# Nanobody design against a YozE SAM-like domain-containing protein

The target, a YozE SAM-like domain-containing protein from Clostridia: MTVTQEKRRLKMLFYTWMIKNHLKDNSAKGLLARSMKAEGNGFPKRRRLKTLVGYLEHRGASQEVMDALVECWEEYENHERESHRTEAG

The starting nanobody, numbered sequentially along the chain: QVQLVETGGGLVQPGGSLKLSCAASGSISSINLMGWYRQAPGKQRELVATMISNGDTDSEDSVKGRFTISRDNAKNTVYLQMNSLKPEDTAVYYCNAIILAHGIGEYWGQGTQVTVSS

This is the structural model for those sequences.
């Protein structure tokens, strides 16, 4: 009986993680989260950091927002790494 | 260029109600998000409620069930109905709008005072 990676399919998207963790922040991370929420389905939700950087640059995001993206992506990756290790154990 | 004007603040007794309004004017192409924040004395500004263009809403846990955000698209106006008010709700309430048509535009109103006191 093959144990399908059903738990891995529940991996939280960066978009969802940002809304949960930064939406209310009075900061550039908060502005990023609010802009993502405001865009909704138009935001590229299944993309990695490099694509998101290019996307936001084309949108005219400020350097503060771009820095916040990189910081938040690192937070998200760490969170997903810890969650993955816990489930695998 | 977008301008936000809040109205409806005031003094109210605990348990009372207020309805805040935020009218948007100026070059309004498409507002992607409107919302309400508040700032109590000595505290950081915090999010109260948001509504995105498709009508989906979200609100902070402490106000869920008591505050309701709504919109009148014909008037480019968002409302915050505040019921069962508590002294802890005392703050300046700010309207916020995000427009994504050209870059990431965030706009704030000047704020309206809400005071809940006996």
């Amino acid at each position: 009986m093959t144990v399908t990676q059903e738990k891995r399919r529940l991996k939280m998207l960066f978009y969802t993680w940002m809304i949960k963790n930064h939406l209310k922040d009075n900061s550039a991370k908060g502005l990023l989260a609010r802009s993502m929420k405001a865009e909704g389905n138009g935001f590229p939700k299944r993309r990695r950091l490099k694509t998101l950087v290019g996307y936001l640059e084309h949108r005219g995001a400020s350097q503060e927002v771009m820095d916040a993206l990189v910081e938040c992506w690192e937070e998200y990756e760490n969170h997903e790494r810890e969650s993955h290790r816990t489930e695998a154990g | 260029q977008v301008q936000l004007v809040e109205t409806g603040g005031g003094l109210v007794q605990p348990g009372g109600s207020l309805k805040l309004s935020c009218a948007a004017s100026g070059s309004i192409s498409s507002i992607n998000l409107m919302g309400w924040y508040r700032q109590a004395p000595g505290k950081q500004r915090e999010l109260v409620a948001t509504m995105i263009s498709n009508g989906d809403t979200d609100s902070e846990d402490s106000v869920k069930g008591r505050f309701t955000i709504s919109r009148d698209n014909a008037k480019n106006t968002v409302y915050l109905q505040m019921n069962s008010l508590k002294p802890e709700d005392t703050a300046v309430y700010y309207c916020n709008a995000i427009i994504l048509a050209h870059g990431i535009g965030e706009y704030w109103g000047q704020g309206t005072q809400v005071t809940v006191s006996s």

All structures and binding outcomes here are computed predictions, and none has been checked by experiment.

Round 1. L33F/L100D is predicted to diminish binding, and the starting design remains the incumbent. In that design, CDR1's L33 rests against target K37 and A38, while CDR3's L100 lies on target A38 and E39 and hydrogen-bonds through its backbone to target R59. The variant has no reliable placement. An aspartate beside the acidic E39 is a plausible liability, but the pair's effects cannot be separated.

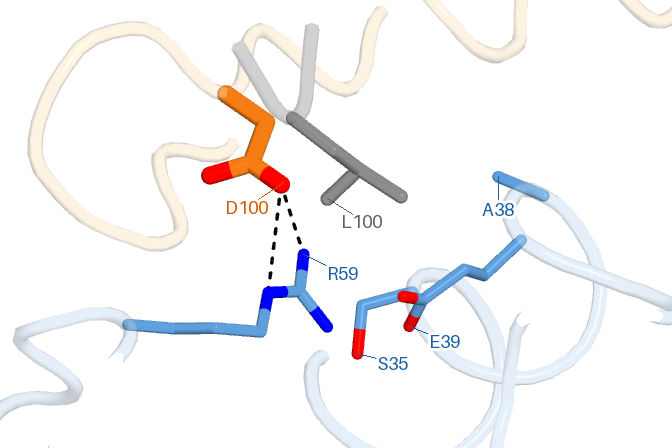
L100D near target S35, A38, E39 and R59, with the old side chain gray, the new one orange and target residues blue. Each close-up shows one of several predicted models, with close polar atoms joined by dashes; a bond that most other predictions lack is treated as absent in the text.

Round 2. E106K sharply diminishes predicted binding. The incumbent's E106, in CDR3, forms a salt bridge with target R34 and leans on target L31. With lysine there, no trustworthy complex emerges. The likely cause is the charge reversal, which removes the arginine's partner and sets another positive group beside it.

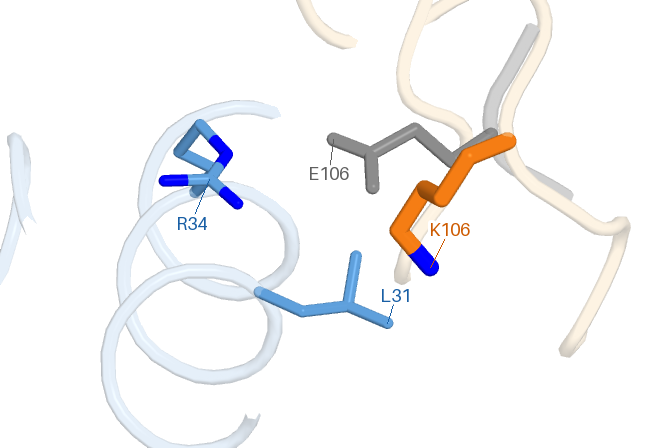
E106K laid onto the incumbent's pose, with target L31 and R34.

Round 3. G105N is predicted to boost binding and becomes the incumbent. Neither glycine nor asparagine makes steady contact with the target from this CDR3 position, although D58 in the binder's CDR2 gains a salt bridge to target K37. Replacing a flexible glycine might steady the loop, but the local contacts do not explain the gain.

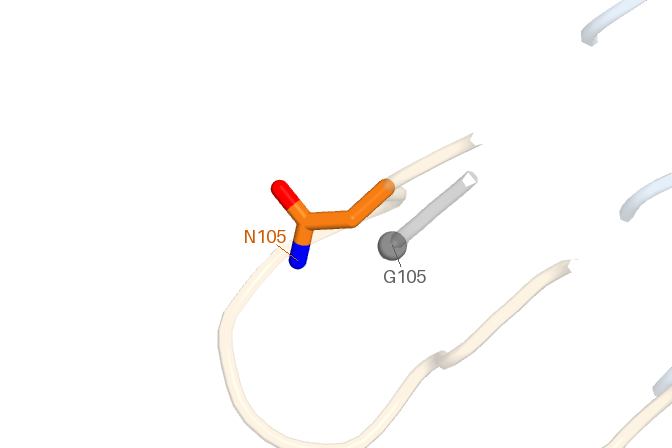
G105N, with no target residue close enough to be drawn.

Round 4. With L100V/I104L, binding is predicted to diminish, so the pair is dropped. In CDR3, L100 spans target A38, E39 and R59, whereas valine touches S35 and E39 and holds R59 by a backbone hydrogen bond. Binder I104 covers target L31, S35 and A61, whereas leucine meets S35 and L56. Binder I98 also picks up target S35. Both replacements are hydrophobic, which suggests that shape matters here, though neither can be blamed alone.

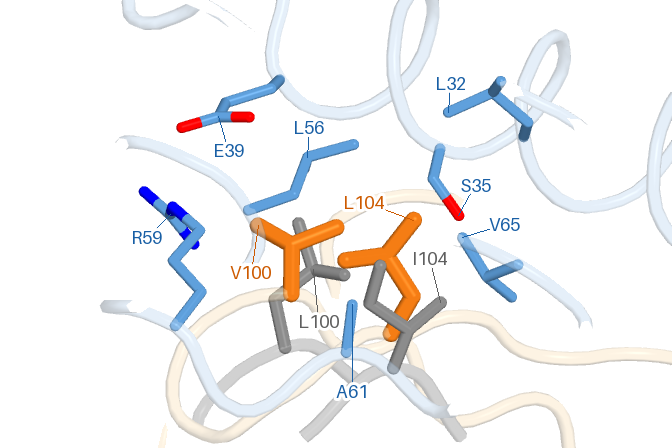
L100V/I104L among target L32, S35, E39, L56, R59, A61 and V65.

Round 5. L33T is predicted to diminish binding greatly. Threonine keeps leucine's contact with target A38 but no longer reaches target K37. Binder L100 also comes away from A38, while binder I52 gains a contact there. A short, polar side chain probably covers too little of the nonpolar patch formed by the alanine and the lysine's carbon stem.

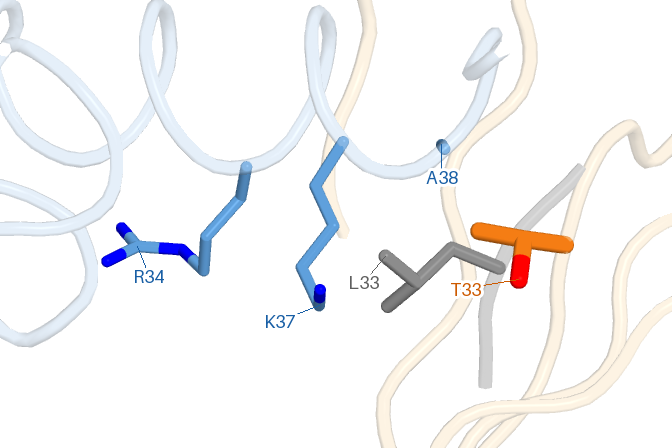
L33T beside target R34, K37 and A38.

Round 6. L33W leaves predicted binding about the same, and the incumbent keeps its leucine. Tryptophan retains target K37 and A38 and extends to target L23 and R34. In CDR3, I104 gains target V65, but G103 loses its backbone-to-backbone hydrogen bond with target R59. There is evidently room in the model for a large ring, and the wider coverage may be offset by the change at CDR3.

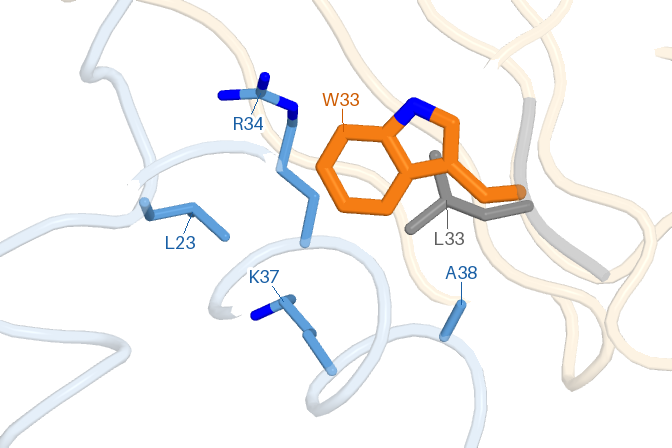
L33W with target L23, R34, K37 and A38.

Round 7. A large drop in predicted binding follows G103F. The backbone hydrogen bond between this CDR3 position and target R59 survives, and the ring adds a contact with target G60, so the contacts do not account for the loss. Glycine can adopt backbone angles that strain other residues, and the loop may depend on that freedom.

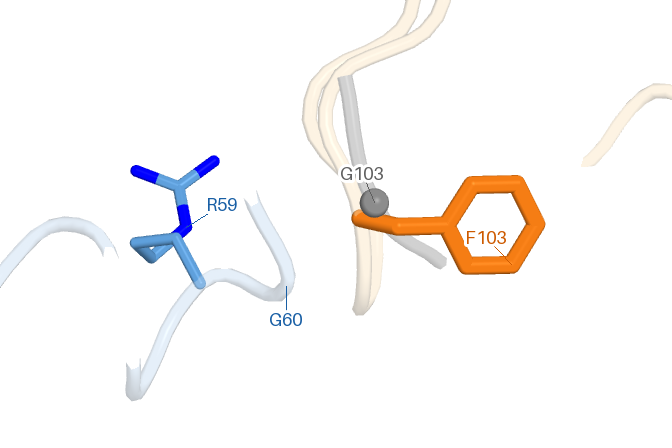
G103F next to target R59 and G60.

Round 8. D58S/G103Y is also predicted to diminish binding heavily. Serine removes the charge with which binder D58 pairs with target K37, and tyrosine replaces the glycine whose backbone bonds to target R59. The variant cannot be placed with confidence. Round 7 makes the ring at 103 a reasonable suspect, but the serine's share is unknown.

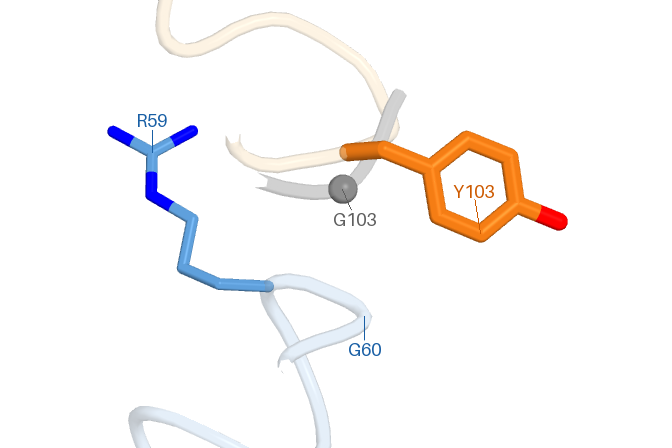
G103Y with target R59 and G60.

Round 9. For L100E, the prediction is greatly diminished binding. Glutamate forms a salt bridge with target R59 but gives up leucine's contacts with target A38 and E39. Binder G103 loses its hydrogen bond to R59 and binder I104 leaves target L31, while binder I52 gains A38. An exposed ion pair appears to be poor compensation for lost nonpolar packing, especially with the like-charged E39 nearby.

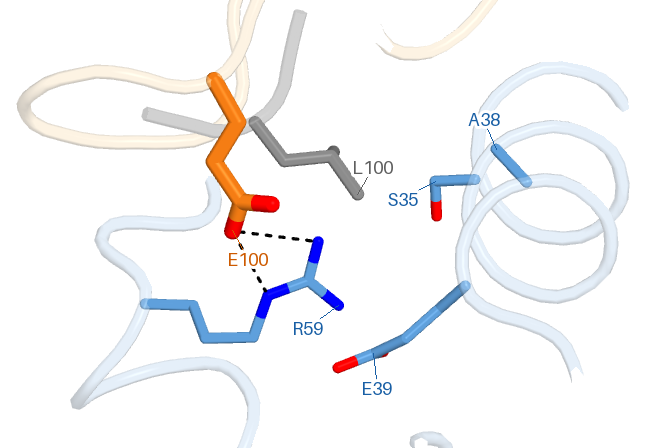
L100E among target S35, A38, E39 and R59.

Round 10. D58M makes no real difference to predicted binding and is not carried forward. Methionine gives up aspartate's salt bridge to target K37, stays against that lysine and reaches target I19 and L23. Framework R45 of the binder also meets target N26. Hydrophobic contact may substitute for the ion pair, or the pair may contribute little to begin with.

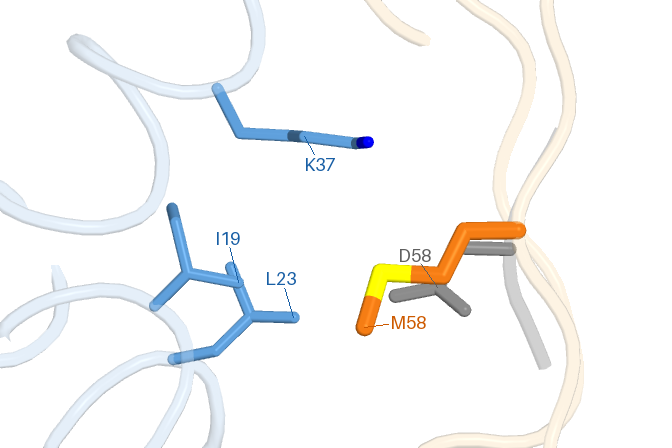
D58M with target I19, L23 and K37.

Round 11. I98R is predicted to diminish binding severely. The incumbent's I98, in CDR3, sits against target R34 and A38 on the face of a helix, and the arginine variant finds no dependable arrangement. A long, positive side chain probably crowds this spot and is repelled by R34.

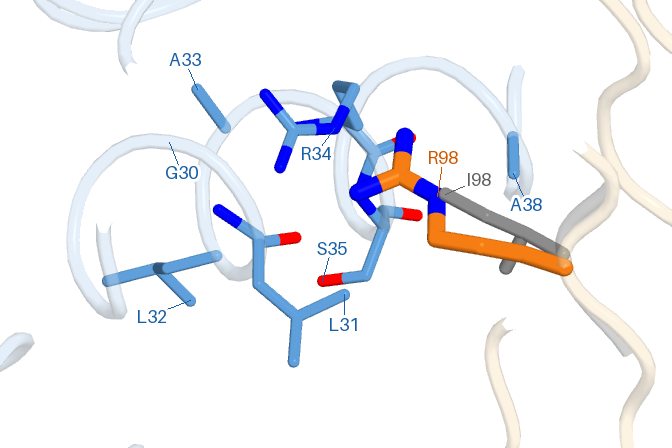
I98R laid onto the incumbent's pose, with target L31, R34, S35, A38 and their neighbors.

Round 12. Predicted binding diminishes with L100N. Where leucine lies across target A38, E39 and R59, asparagine only grazes E39 and R59. It is close to leucine in size and carries no charge, so unfavorable charge cannot explain every loss at this position. The site seems to favor a nonpolar surface with leucine's reach.

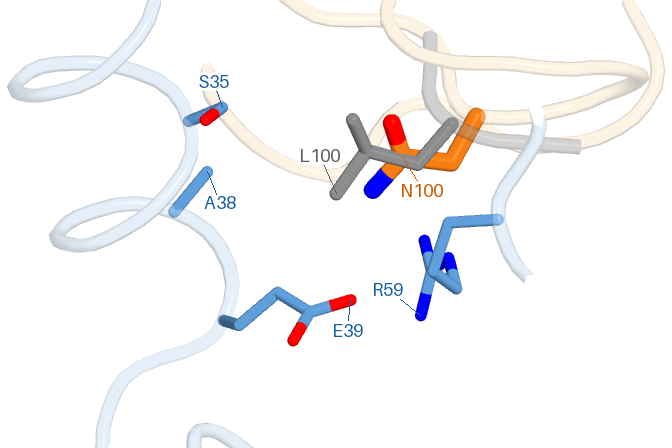
L100N near target S35, A38, E39 and R59.

Round 13. L33Y/I98V is predicted to boost binding, and both mutations join G105N in the incumbent. Tyrosine keeps leucine's contacts with target K37 and A38 and adds target R34. At binder position 98, isoleucine's contacts with R34 and A38 give way to valine's with target L31. The binder's framework Y37 now hydrogen-bonds to the backbone of target L23 and touches target K24, while binder D58 loses its salt bridge. A larger residue and a smaller one may fit together better over the helix, but this round cannot divide the credit.

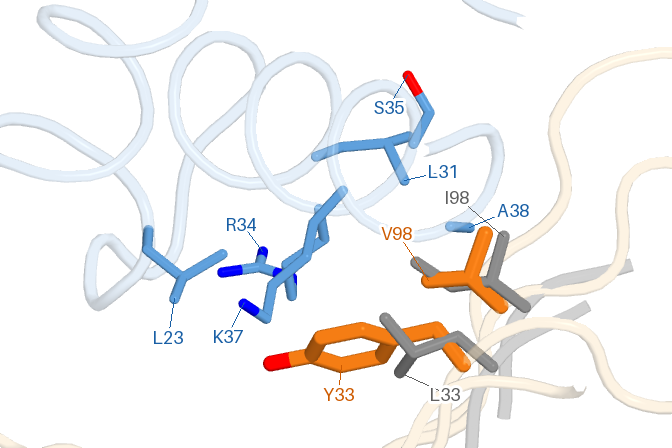
L33Y/I98V with target L23, L31, R34, S35, K37 and A38.

Round 14. E106D is expected to diminish binding. Aspartate keeps both the salt bridge to target R34 and the contact with target L31, and binder N96 even gains a hydrogen bond to R34. The contacts therefore offer no clear explanation. Being one methylene shorter, aspartate may make the same interactions with poorer geometry.

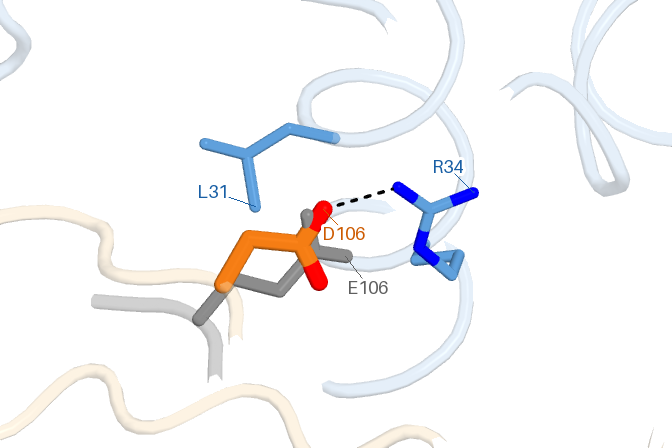
E106D beside target L31 and R34.

Round 15. G103Y, now on its own, greatly diminishes predicted binding. Glycine's backbone hydrogen bond to target R59 disappears, and tyrosine merely brushes target G60. Phenylalanine kept that bond in round 7 and also fared badly, so the shared problem is more likely ring bulk or the loss of glycine's flexibility.

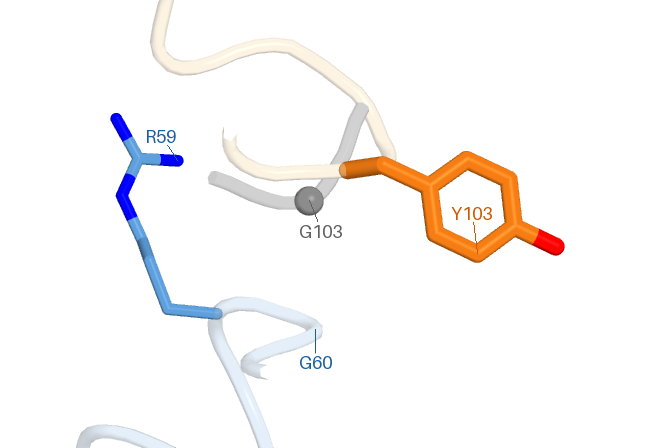
G103Y near target R59 and G60.

Round 16. Modelled binding diminishes steeply with E106I, and no reliable pose is found. Isoleucine could in principle lie against target L31 as glutamate does, but it cannot form the salt bridge to target R34. Together with the lysine and aspartate results, this suggests that negative charge matters most here and that glutamate's length adds to it.

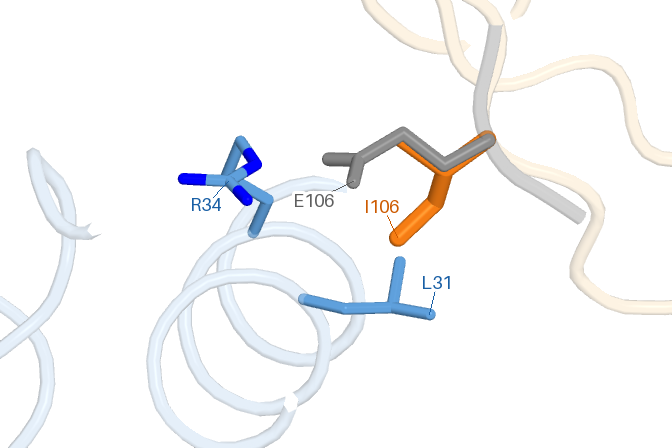
E106I laid onto the incumbent's pose, with target L31 and R34.

Round 17. N96P is predicted to diminish binding by a wide margin. At the base of CDR3, N96 makes only glancing contact with target R34, and proline makes no steady target contact. Binder Y37 leaves target L23 and K24 and returns to R34, its hydrogen-bond partner in the starting design, while binder E60 touches K24. Proline lacks a backbone NH and restricts the chain, so it may distort the strand that supports CDR3.

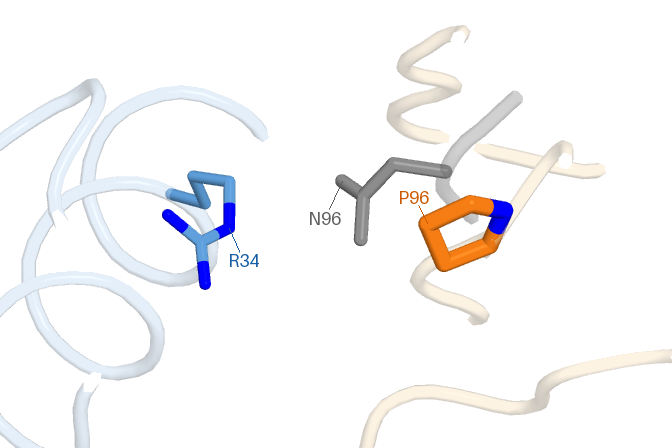
N96P with target R34.

Round 18. M34W is predicted to boost binding and is adopted into the incumbent. Neither side chain at this CDR1 position touches the target steadily, so the contacts leave the gain unexplained. The position usually points into a nanobody's core, where tryptophan might adjust or steady the backbone carrying binder Y33.

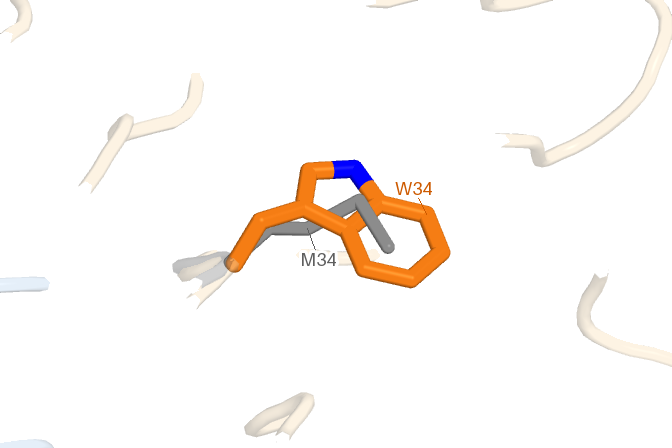
M34W, with no target residue near enough to be drawn.

Round 19. V98I, which restores the starting residue, is predicted to diminish binding sharply, so valine stays. Valine only skims target L31, R34 and S35, while isoleucine presses against R34. Binder Y33 loses its contact with target L23, and binder Y37 loses its hydrogen bond to that residue's backbone. The extra carbon may nudge the binder away from the target loop. This isolates a preference for valine, at least when the binder also carries Y33 and W34.

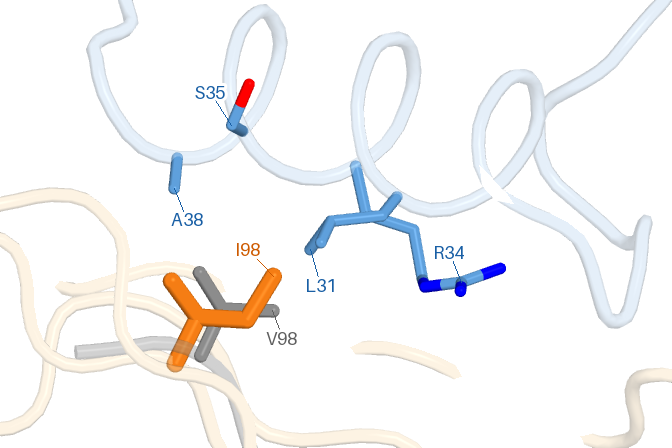
V98I among target L31, R34, S35 and A38.

The best design is the incumbent from round 18, carrying L33Y/M34W/I98V/G105N. It is predicted to bind far better than the starting design, with moderate confidence in the modelled interface.

Its sequence: QVQLVETGGGLVQPGGSLKLSCAASGSISSINYWGWYRQAPGKQRELVATMISNGDTDSEDSVKGRFTISRDNAKNTVYLQMNSLKPEDTAVYYCNAVILAHGINEYWGQGTQVTVSS

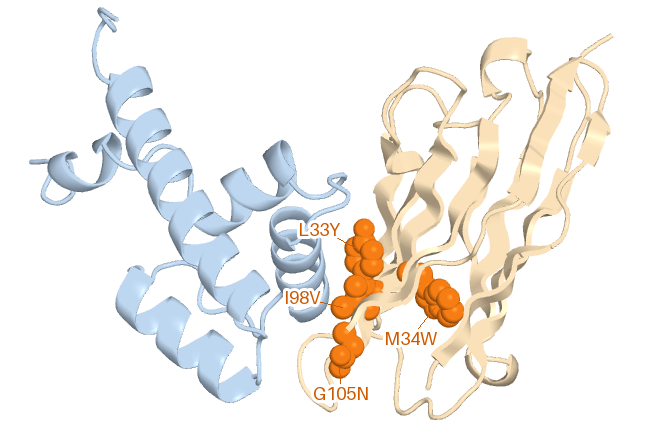
The whole final complex, with the target pale blue, the binder pale orange and side chains that differ from the start shown as orange spheres.

The predictions favor a binder that covers the target helix from L31 to E39 and also reaches the loop at L23 and K24 and the stretch from R59 to A61. In CDR3, they favor glutamate at 106 to pair with target R34 and leucine at 100 to lie across target A38, E39 and R59. Binder I104 adds a hydrophobic surface against target L31, S35, R59 and A61, though it is never varied alone.

At binder position 33, the favored design has a tyrosine spread over target L23, R34, K37 and A38, together with a small valine at 98. Binder Y37 hydrogen-bonds to the target's L23 backbone, binder L47 touches that leucine, and binder I52 rests against target K37. None of these three is mutated, so their preferences are untested. Binder position 58 accepts either aspartate or methionine. W34 and N105 in the binder are both favored without steadily touching the target, perhaps because they shape the loops.

On the binder, the predictions argue against threonine at 33, proline at 96, arginine at 98 (or isoleucine alongside Y33 and W34), polar or acidic residues at 100, aromatic rings in place of G103, and shortening, neutralizing or reversing the charged side chain at 106. An added contact or salt bridge is not enough in itself, since several variants gain one and are still predicted to bind less well.